# Reading a nanobody's interface with Cas2, mutation by mutation

The target is the CRISPR-associated endoribonuclease Cas2 from Cutibacterium: MSRQPDEMAYLIAYDIVDDRRRDMVAKVLGGYGNRVQYSVFIVVCTKAALLRLRRKLTGVIDCEEDSILVALLGPDGGADLSVDWIGRSRRVFDDAPVIV

The starting binder is a nanobody (VHH): DVQLVESGGGLVQAGGSLRLSCAASGFTGSFVYYYWGRQAPGKGREWVSGIIEAIGYTAYASSVKGRFTISRDNAKNTLYLQMNNLKPEDTALYYCAKFEILITRPGSIRPYDYWGQGTQVTVSS

Structure prediction before any mutation:
């Protein structure tokens, strides 16, 4: 829980191939936020802190094998949630129902 | 199947209050982020408020902070938006939404974003 004026909530989900790297990713994320599922954390932080977290995660993972999804769960002015990737990206075609 | 059904909209004078409800079905017990959005005539959709109950997190768009309150009744599987001191600018179709993540295998992180049909709120001057 944080109430800093410029903090945003981010969902961070990961699929890390190697057990050692996966444990390291979880350890890094545990210093920033709360685990809500096995491979899913919520991090409430500033954009600057998120950039630092991205750099730490990039230094831990194998960018050819590992994937981390970062979703902004707050205000960005648009209808859809912003999703970004670290490491090996997987483009997801949204097949969920959209009612406008 | 996920269904989100909003209710509680209507016509209200400026300065009035409404409480919106969103009945959610298809709950699986996995992590879920719930939020409200709205769309005014001739505008794009706007994020209004979100809640992550598991970590005590709530957030609001600056245009509604201090006037709107998001809450959830887990026993009833219902999301609420209490709207106080309503303004004509709040006139919009209000939707509840659900965001979840499915992780099934390496390289299979799939975000899903589900929206209800919406409930109309009209604020007269």
């Amino acid at each position: 829980m944080s109430r800093q004026p410029d903090e945003m909530a981010y969902l961070i989900a990961y699929d890390i191939v190697d057990d050692r790297r996966r444990d390291m990713v979880a350890k890094v994320l545990g210093g920033y936020g709360n685990r809500v599922q096995y491979s899913v954390f919520i991090v409430v932080c500033t954009k600057a802190a998120l950039l630092r977290l991205r750099r730490k995660l990039t230094g831990v993972i194998d960018c050819e094998e590992d994937s981390i999804l970062v979703a902004l769960l707050g205000p960005d002015g648009g209808a859809d949630l912003s999703v970004d990737w670290i490491g090996r990206s997987r483009r997801v075609f949204d097949d969920a129902p959209v009612i406008v | 199947d996920v269904q989100l059904v909003e209710s509680g909209g209507g016509l209200v004078q400026a300065g009035g209050s409404l409480r919106l409800s969103c009945a959610a079905s298809g709950f699986t017990g996995s992590f879920v982020y719930y939020y409200w959005g709205r769309q005014a005539p001739g505008k794009g959709r706007e994020w209004v408020s979100g809640i992550i109950e598991a970590i005590g997190y709530t957030a609001y768009a600056s245009s509604v902070k201090g006037r709107f309150t998001i809450s959830r009744d887990n026993a009833k599987n219902t999301l609420y938006l209490q709207m106080n001191n309503l303004k004509p600018e709040d006139t919009a179709l209000y939707y509840c939404a659900k965001f979840e993540i499915l992780i099934t295998r390496p390289g299979s992180i799939r975000p899903y974003d589900y929206w209800g049909q919406g409930t109309q709120v009209t604020v007269s001057s």

The site is a largely hydrophobic stretch of target strands, including L11, A13, I42, L69 and W85, bordered by loops and charged residues such as D15. The binder meets it with its three variable loops (CDRs) and part of its framework. Numbering is sequential along each chain, with no antibody scheme applied.

Every structure and outcome here is computed, not measured. Each step mutates the best binder so far, called the reference.

## Step 1: F99D

Binder F99, in CDR3, rests against target A71, L73 and L81. Is F99D likely to make the binder stickier?

Result: No, likely far less sticky, so the reference stays. The variant cannot be placed reliably on the target, probably because a charge is costly to bury among hydrophobic side chains.

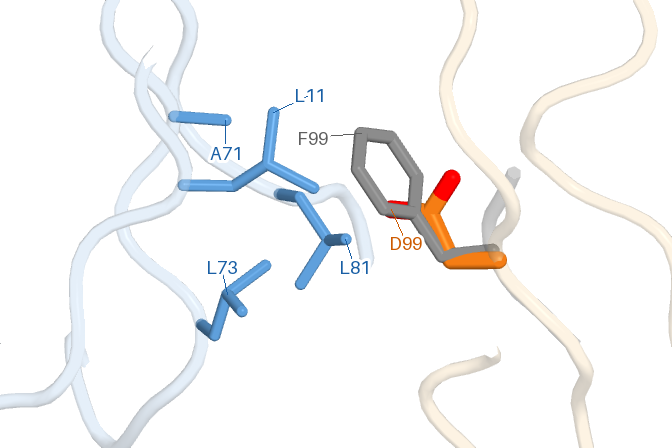
F99D overlaid on the earlier pose, with the old side chain gray, the new one orange, and target L11, A71, L73 and L81 blue. Dashes in these pictures mark polar contacts in a single prediction; a bond that most other predictions lack is treated as absent in the text.

## Step 2: Y114L

Y114, in CDR3, has no lasting contact with the target. What is your call on Y114L: keep, cut or indifferent?

Result: Indifferent; predicted binding is about flat, and tyrosine stays. Leucine finds no partner either, which may explain this, although binder G107 loses its hydrogen bond to target R90.

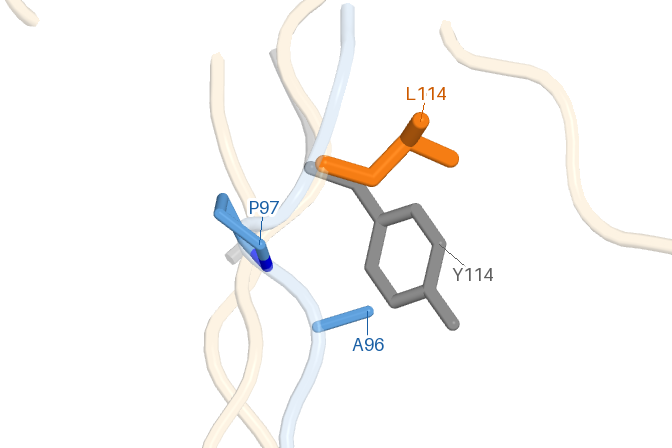
Y114L near target A96 and P97.

## Step 3: G107H, I109W and R110S

In CDR3, the G107 backbone hydrogen-bonds to target R90, I109 nestles among target A13, Y14, D15, L69 and W85, and R110 grazes target V92. How would a binder carrying all three mutations fare?

Result: Likely far worse than the reference, which stands. No dependable pose emerges. Tryptophan may overfill the pocket, but the three effects cannot be separated.

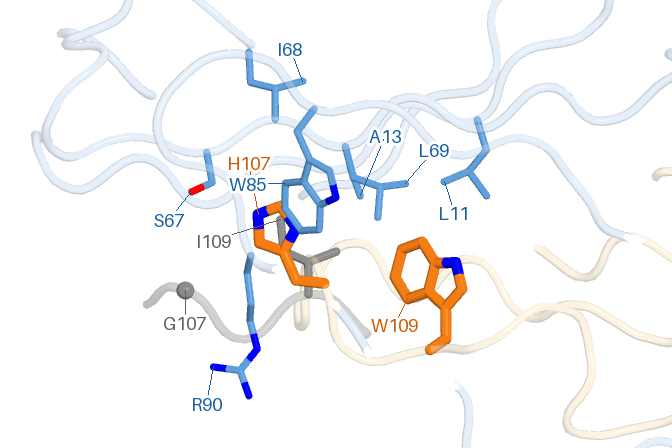
I109W and G107H overlaid on the earlier pose, near target A13, L69, W85 and R90.

## Step 4: Y57L

Y57, in CDR2, leans on target A9 and V44. How would you describe the impact of Y57L on binding?

Result: Negligible, most likely, and it is not kept. Leucine only brushes target R3 and A9, but the pose shifts, and new contacts, such as binder F31 with target V40, may compensate.

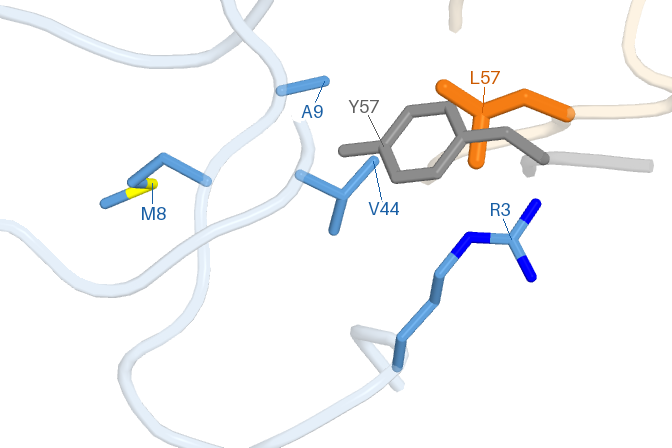
Y57L near target R3, A9 and V44.

## Step 5: I109L and D113Q

I109 occupies the pocket between target A13 and W85, while D113, also in CDR3, skims target L81 and P97. Does this pair leave predicted affinity unchanged?

Result: No, predicted affinity increases, and this becomes the reference. In a shifted pose, L109 still touches target A13, Y14 and D15 and adds a backbone hydrogen bond to D15. Q113 pairs backbone to backbone with target F93, and binder R45 forms a salt bridge with target D80. These polar links plausibly help, though neither mutation earns the credit alone.

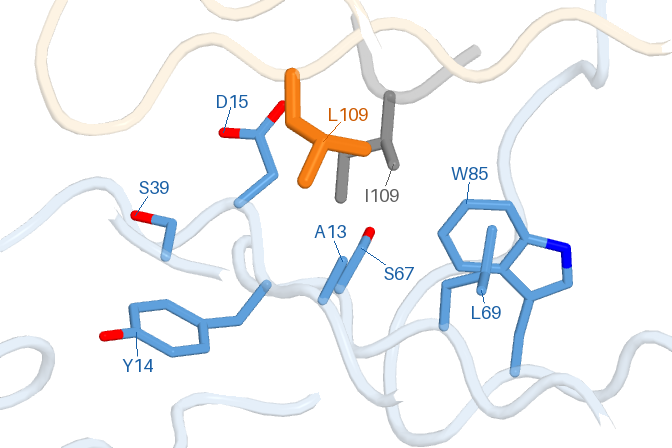
I109L among target A13, Y14, D15 and W85.

## Step 6: Y57L and P111W

Y57 now contacts target A9 and L73. P111, in CDR3, sits against target L69, W85 and V92 and pairs with the target F93 backbone. Are these mutations likely to make the binder stickier?

Result: No, likely unchanged, so neither is kept. L57 makes only glancing contacts, while W111 meets target L69 and V83 but loses the backbone pairing. The pose moves, and gains seem to balance losses.

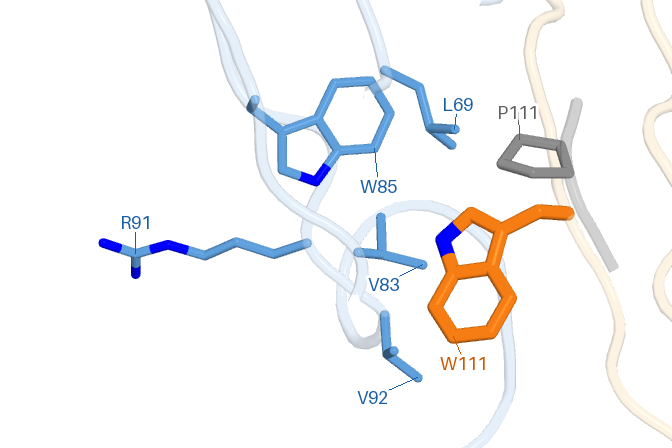
P111W near target L69, V83, W85 and V92.

## Step 7: S108T and L109K

S108, in CDR3, grazes target D15; L109 bonds to that aspartate and touches target A13 and Y14. Keep, cut or indifferent?

Result: Cut; predicted binding worsens. T108 still grazes target D15. K109 makes a salt bridge to it and reaches target S39, but leaves A13 and Y14 as the pose shifts. The charge pair apparently does not repay the lost packing.

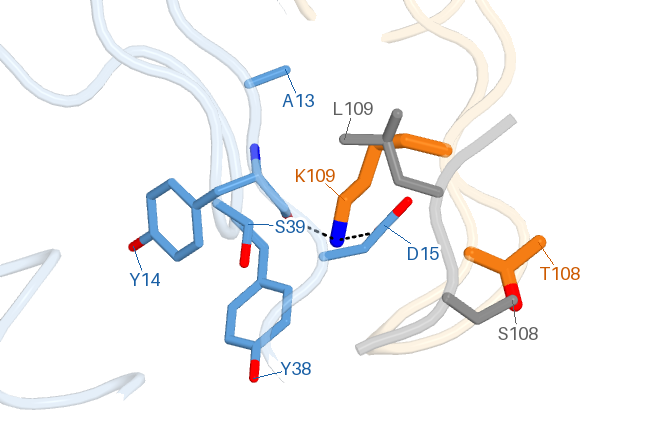
L109K and S108T near target A13, Y14, D15 and S39.

## Step 8: Q113F

Q113 holds target F93 through a backbone hydrogen bond. Were the binder to carry Q113F, how would it fare?

Result: Likely on par with the reference, so glutamine stays. Phenylalanine keeps that bond, adds one to the target D95 backbone, and touches target L81, V83, V92 and D94. These extra contacts do not explain the flat outcome.

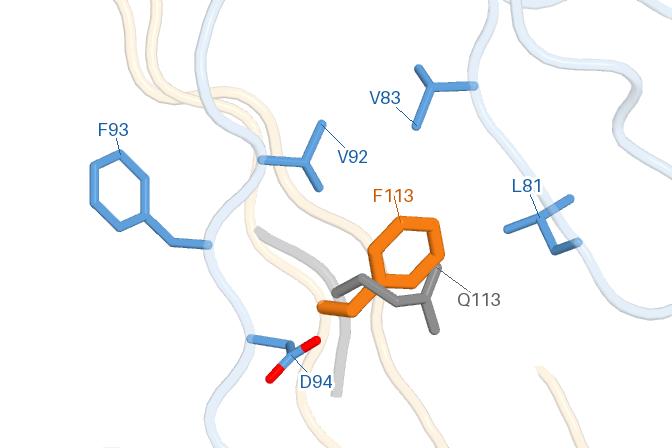
Q113F near target L81, V83, V92, F93 and D94.

## Step 9: P106T and L109D

P106, in CDR3, just reaches target R22, and L109 lies against target A13, Y14 and D15. What impact on binding do you expect?

Result: Negative, most likely; both are dropped. T106 has no stable partner, and D109 trades the pocket contacts for a hydrogen bond to target S39. An acid probably sits poorly beside target D15, though losing proline may also matter.

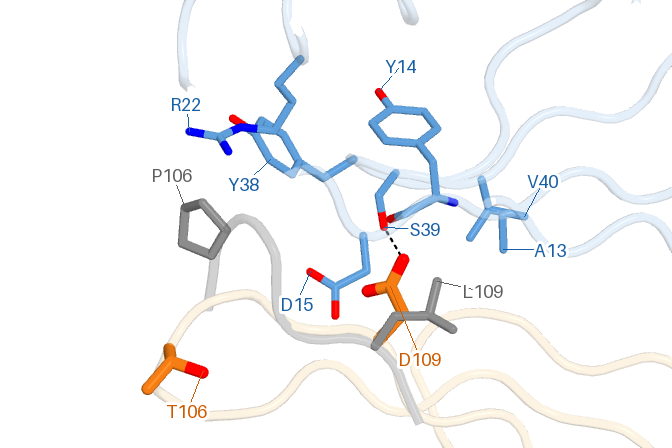
L109D and P106T near target A13, D15, R22 and S39.

## Step 10: F31Y, P106E and Y114M

F31, in CDR1, contacts target L11, V36, Q37 and V40. P106 brushes target R22, and Y114 now lies along target D94 and D95, bonding to the latter's backbone. Does predicted affinity survive these mutations intact?

Result: No, predicted affinity drops, and the reference holds. In a shifted pose, Y31 loses target L11 and V40, while E106 and M114 make no lasting contact. The added hydroxyl may suit that greasy patch poorly, but any of the three could be responsible.

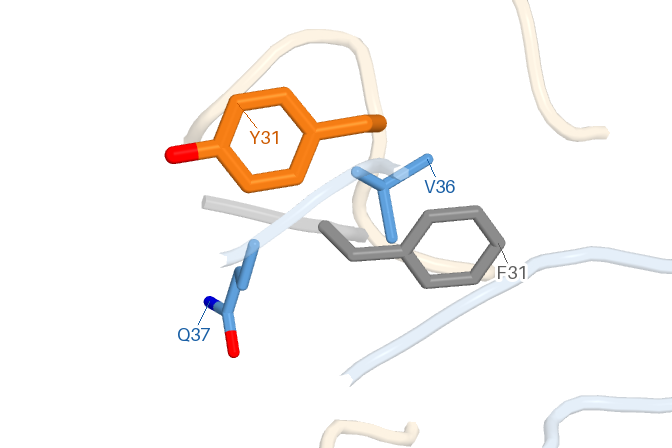
F31Y near target V36 and Q37, with the old binder overlaid on the new pose.

## Step 11: I55V

I55, in CDR2, touches target V36. Is I55V likely to make the binder stickier?

Result: No, likely unchanged, and isoleucine stays. Valine reaches the same residue, suggesting that the extra carbon contributes little.

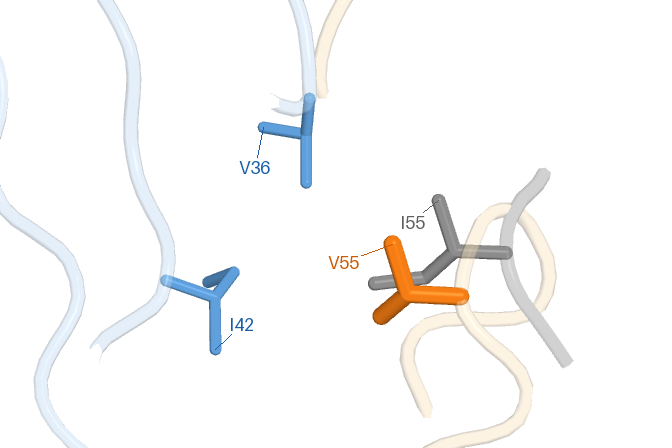
I55V near target V36 and I42.

## Step 12: S108G, L109I and P111V

S108 skims target D15, L109 bonds to it from the pocket, and P111 contacts target L69, W85, V92 and F93. What is your call: keep, cut or indifferent?

Result: Cut; modelled binding worsens. G108 makes only faint contacts. I109 fills the pocket without the bond to target D15, and V111 retains only target V92. The lost backbone bonds are a plausible cause, with no single mutation clearly at fault.

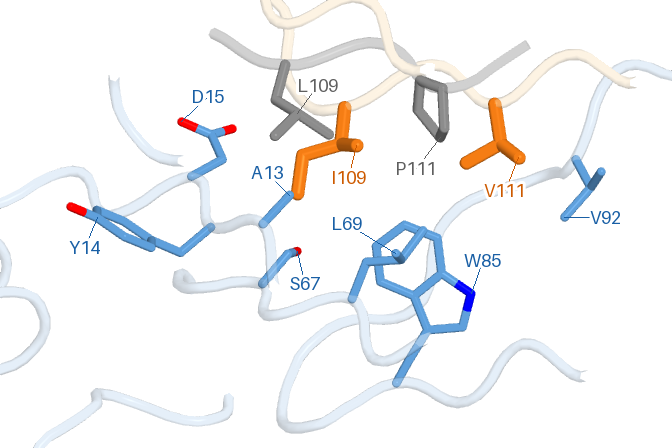
L109I and P111V near target D15, L69, W85 and V92.

## Step 13: F99T and S108H

F99 now presses against target L69, L81 and V83, while S108 grazes target D15. How would this pair fare against the reference?

Result: Likely far worse, so it is discarded. The pose shifts, T99 keeps only target L81, and H108 brushes target D94. Together with F99D, this suggests that position 99 needs a large hydrophobic side chain.

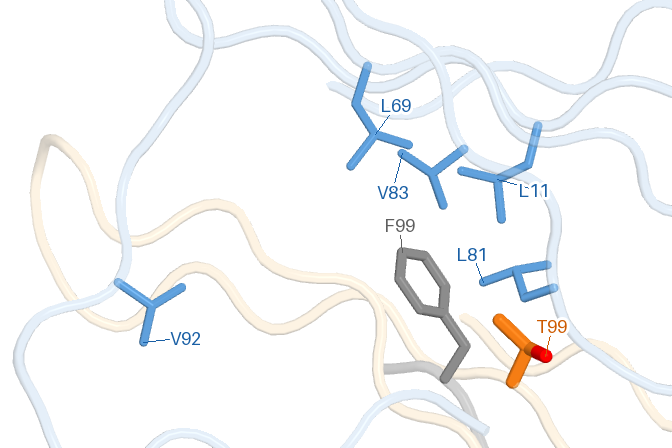
F99T near target L11, L69, L81 and V83.

## Step 14: I101W

I101, in CDR3, lightly touches target L11 and A13. How would you describe the impact of I101W on binding?

Result: Strongly negative, most likely; isoleucine stays. Tryptophan contacts target A13 and V40, but binder F31 loses target V36 and binder I103 loses target Y38. The bulky ring probably crowds its neighbours.

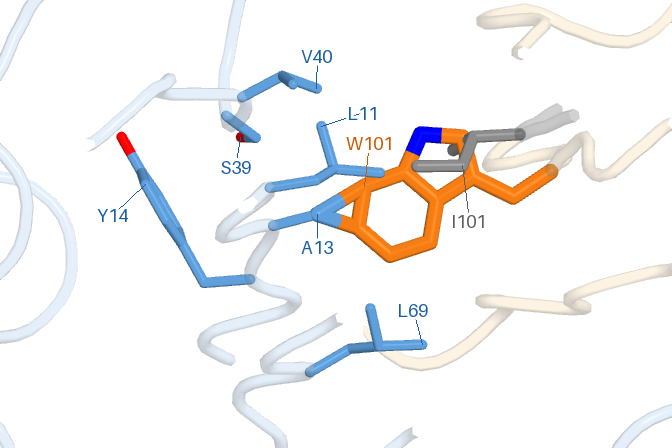
I101W near target L11, A13 and V40.

## Step 15: Y35V, I103F and Y114Q

Y35, in CDR1, hydrogen-bonds to the target A79 backbone. In CDR3, I103 touches target Y38, and Y114 engages target D94 and D95. Do these mutations leave predicted affinity intact?

Result: No, predicted affinity drops, and none is kept. V35 loses contact, F103 moves to target S39 and V40, and Q114 holds only target D95. Valine may be too short to reach, though its effect is not isolated.

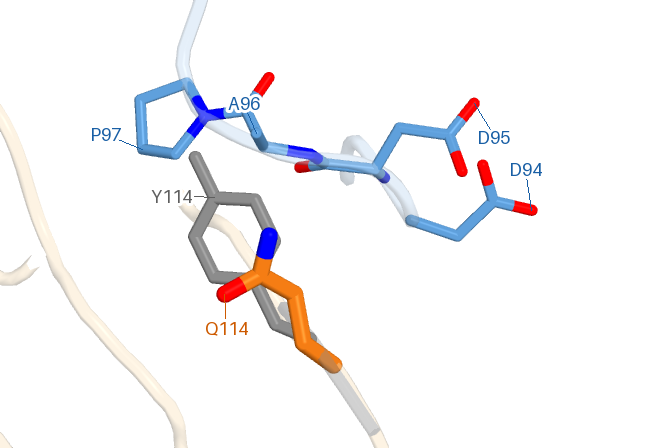
Y114Q near target D94, D95, A96 and P97.

## Step 16: P106E

P106 has only its glancing contact with target R22. Is P106E alone likely to make the binder stickier?

Result: No, likely less sticky, so proline stays. Glutamate finds no stable partner, and binder L109 loses its bond to target D15. Proline's rigid ring may shape the loop, which would also fit steps 9 and 10.

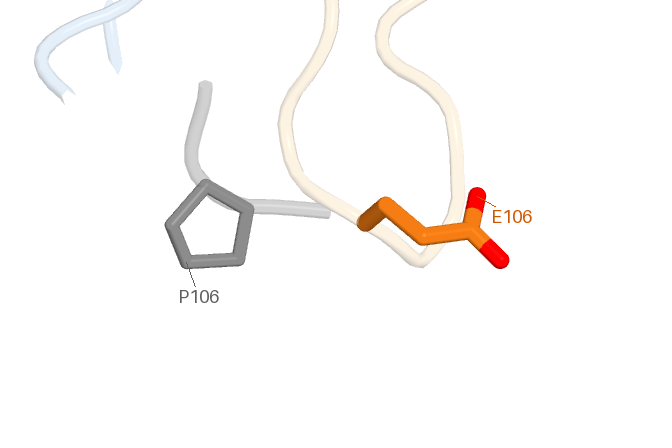
P106E, with the old binder overlaid on the new pose.

## Step 17: P111V

P111 rests on target L69, W85 and V92 and pairs with the target F93 backbone. For P111V alone: keep, cut or indifferent?

Result: Keep; predicted binding improves, giving a new reference. Valine preserves those contacts, while binder I101 settles against target L11 and binder I103 against target S39. Valine favors extended backbones, which may suit the pairing. The setback in step 12 therefore seems to depend on the accompanying mutations.

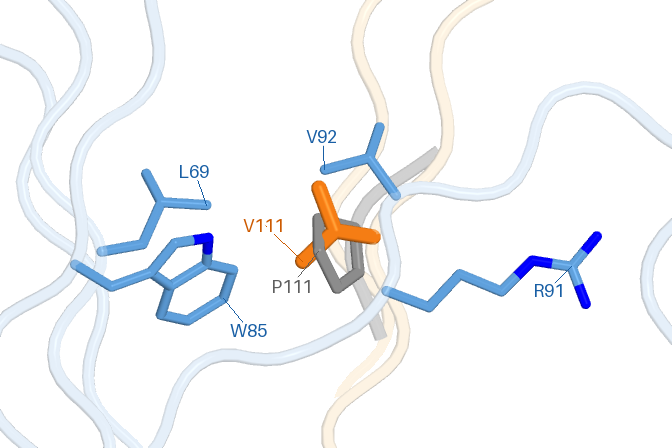
P111V near target L69, W85 and V92.

## Step 18: Y35W, G56N and Y57W

Y35 now only skims target D80 and L81. In CDR2, G56 has no lasting contact, and Y57 grazes target A9 and L73. How would a binder carrying all three fare?

Result: Likely better than the reference, so all are kept. W35 bonds to the target A79 backbone and leans on target L81, W57 contacts target M1 and L73, and N56 has no stable partner. The larger rings plausibly close gaps, though their separate contributions are unknown.

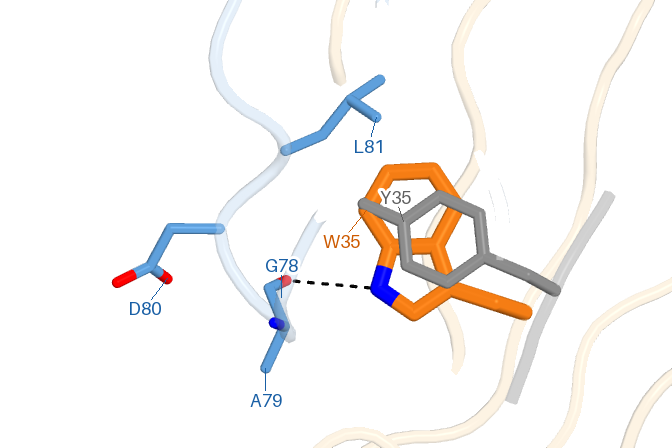
Y35W near target G78, A79, D80 and L81.

## What this target wants

The best design carries Y35W, G56N, Y57W, I109L, P111V and D113Q, and is predicted to bind far better than the start: DVQLVESGGGLVQAGGSLRLSCAASGFTGSFVYYWWGRQAPGKGREWVSGIIEAINWTAYASSVKGRFTISRDNAKNTLYLQMNNLKPEDTALYYCAKFEILITRPGSLRVYQYWGQGTQVTVSS

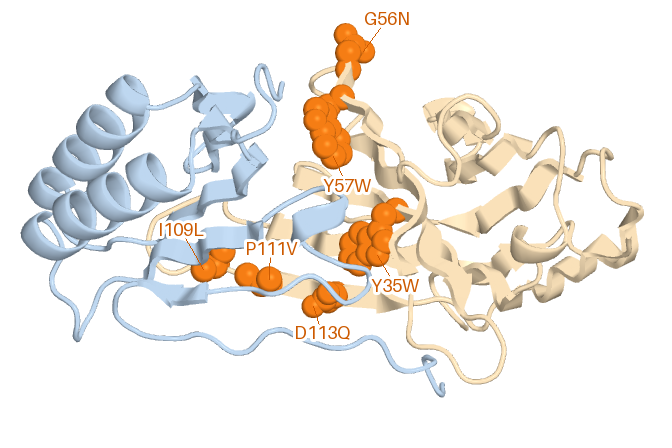
The final complex, with the target pale blue, the binder pale orange, and side chains that differ from the start as orange spheres.

The predictions favor a fitted hydrophobic core over the target's strands. On the binder, that means a large nonpolar ring at 99 and moderately sized aliphatic side chains at 101, 109 and 111, with F31 covering target L11, V36 and V40. Tryptophans at binder 35 and 57 are favored as part of a combined change.

They also favor a CDR3 whose backbone can bond to the target, with positions 107 to 109 facing target D15 and positions 111 and 113 pairing with target F93. Binder P106 seems to support this shape despite touching little.

They disfavor small polar or charged residues at binder 99, tryptophan at 101, replacement of P106 and, judging from combined mutations, either charge or great bulk at 109. Added contact alone, as with Q113F, does not ensure better predicted binding.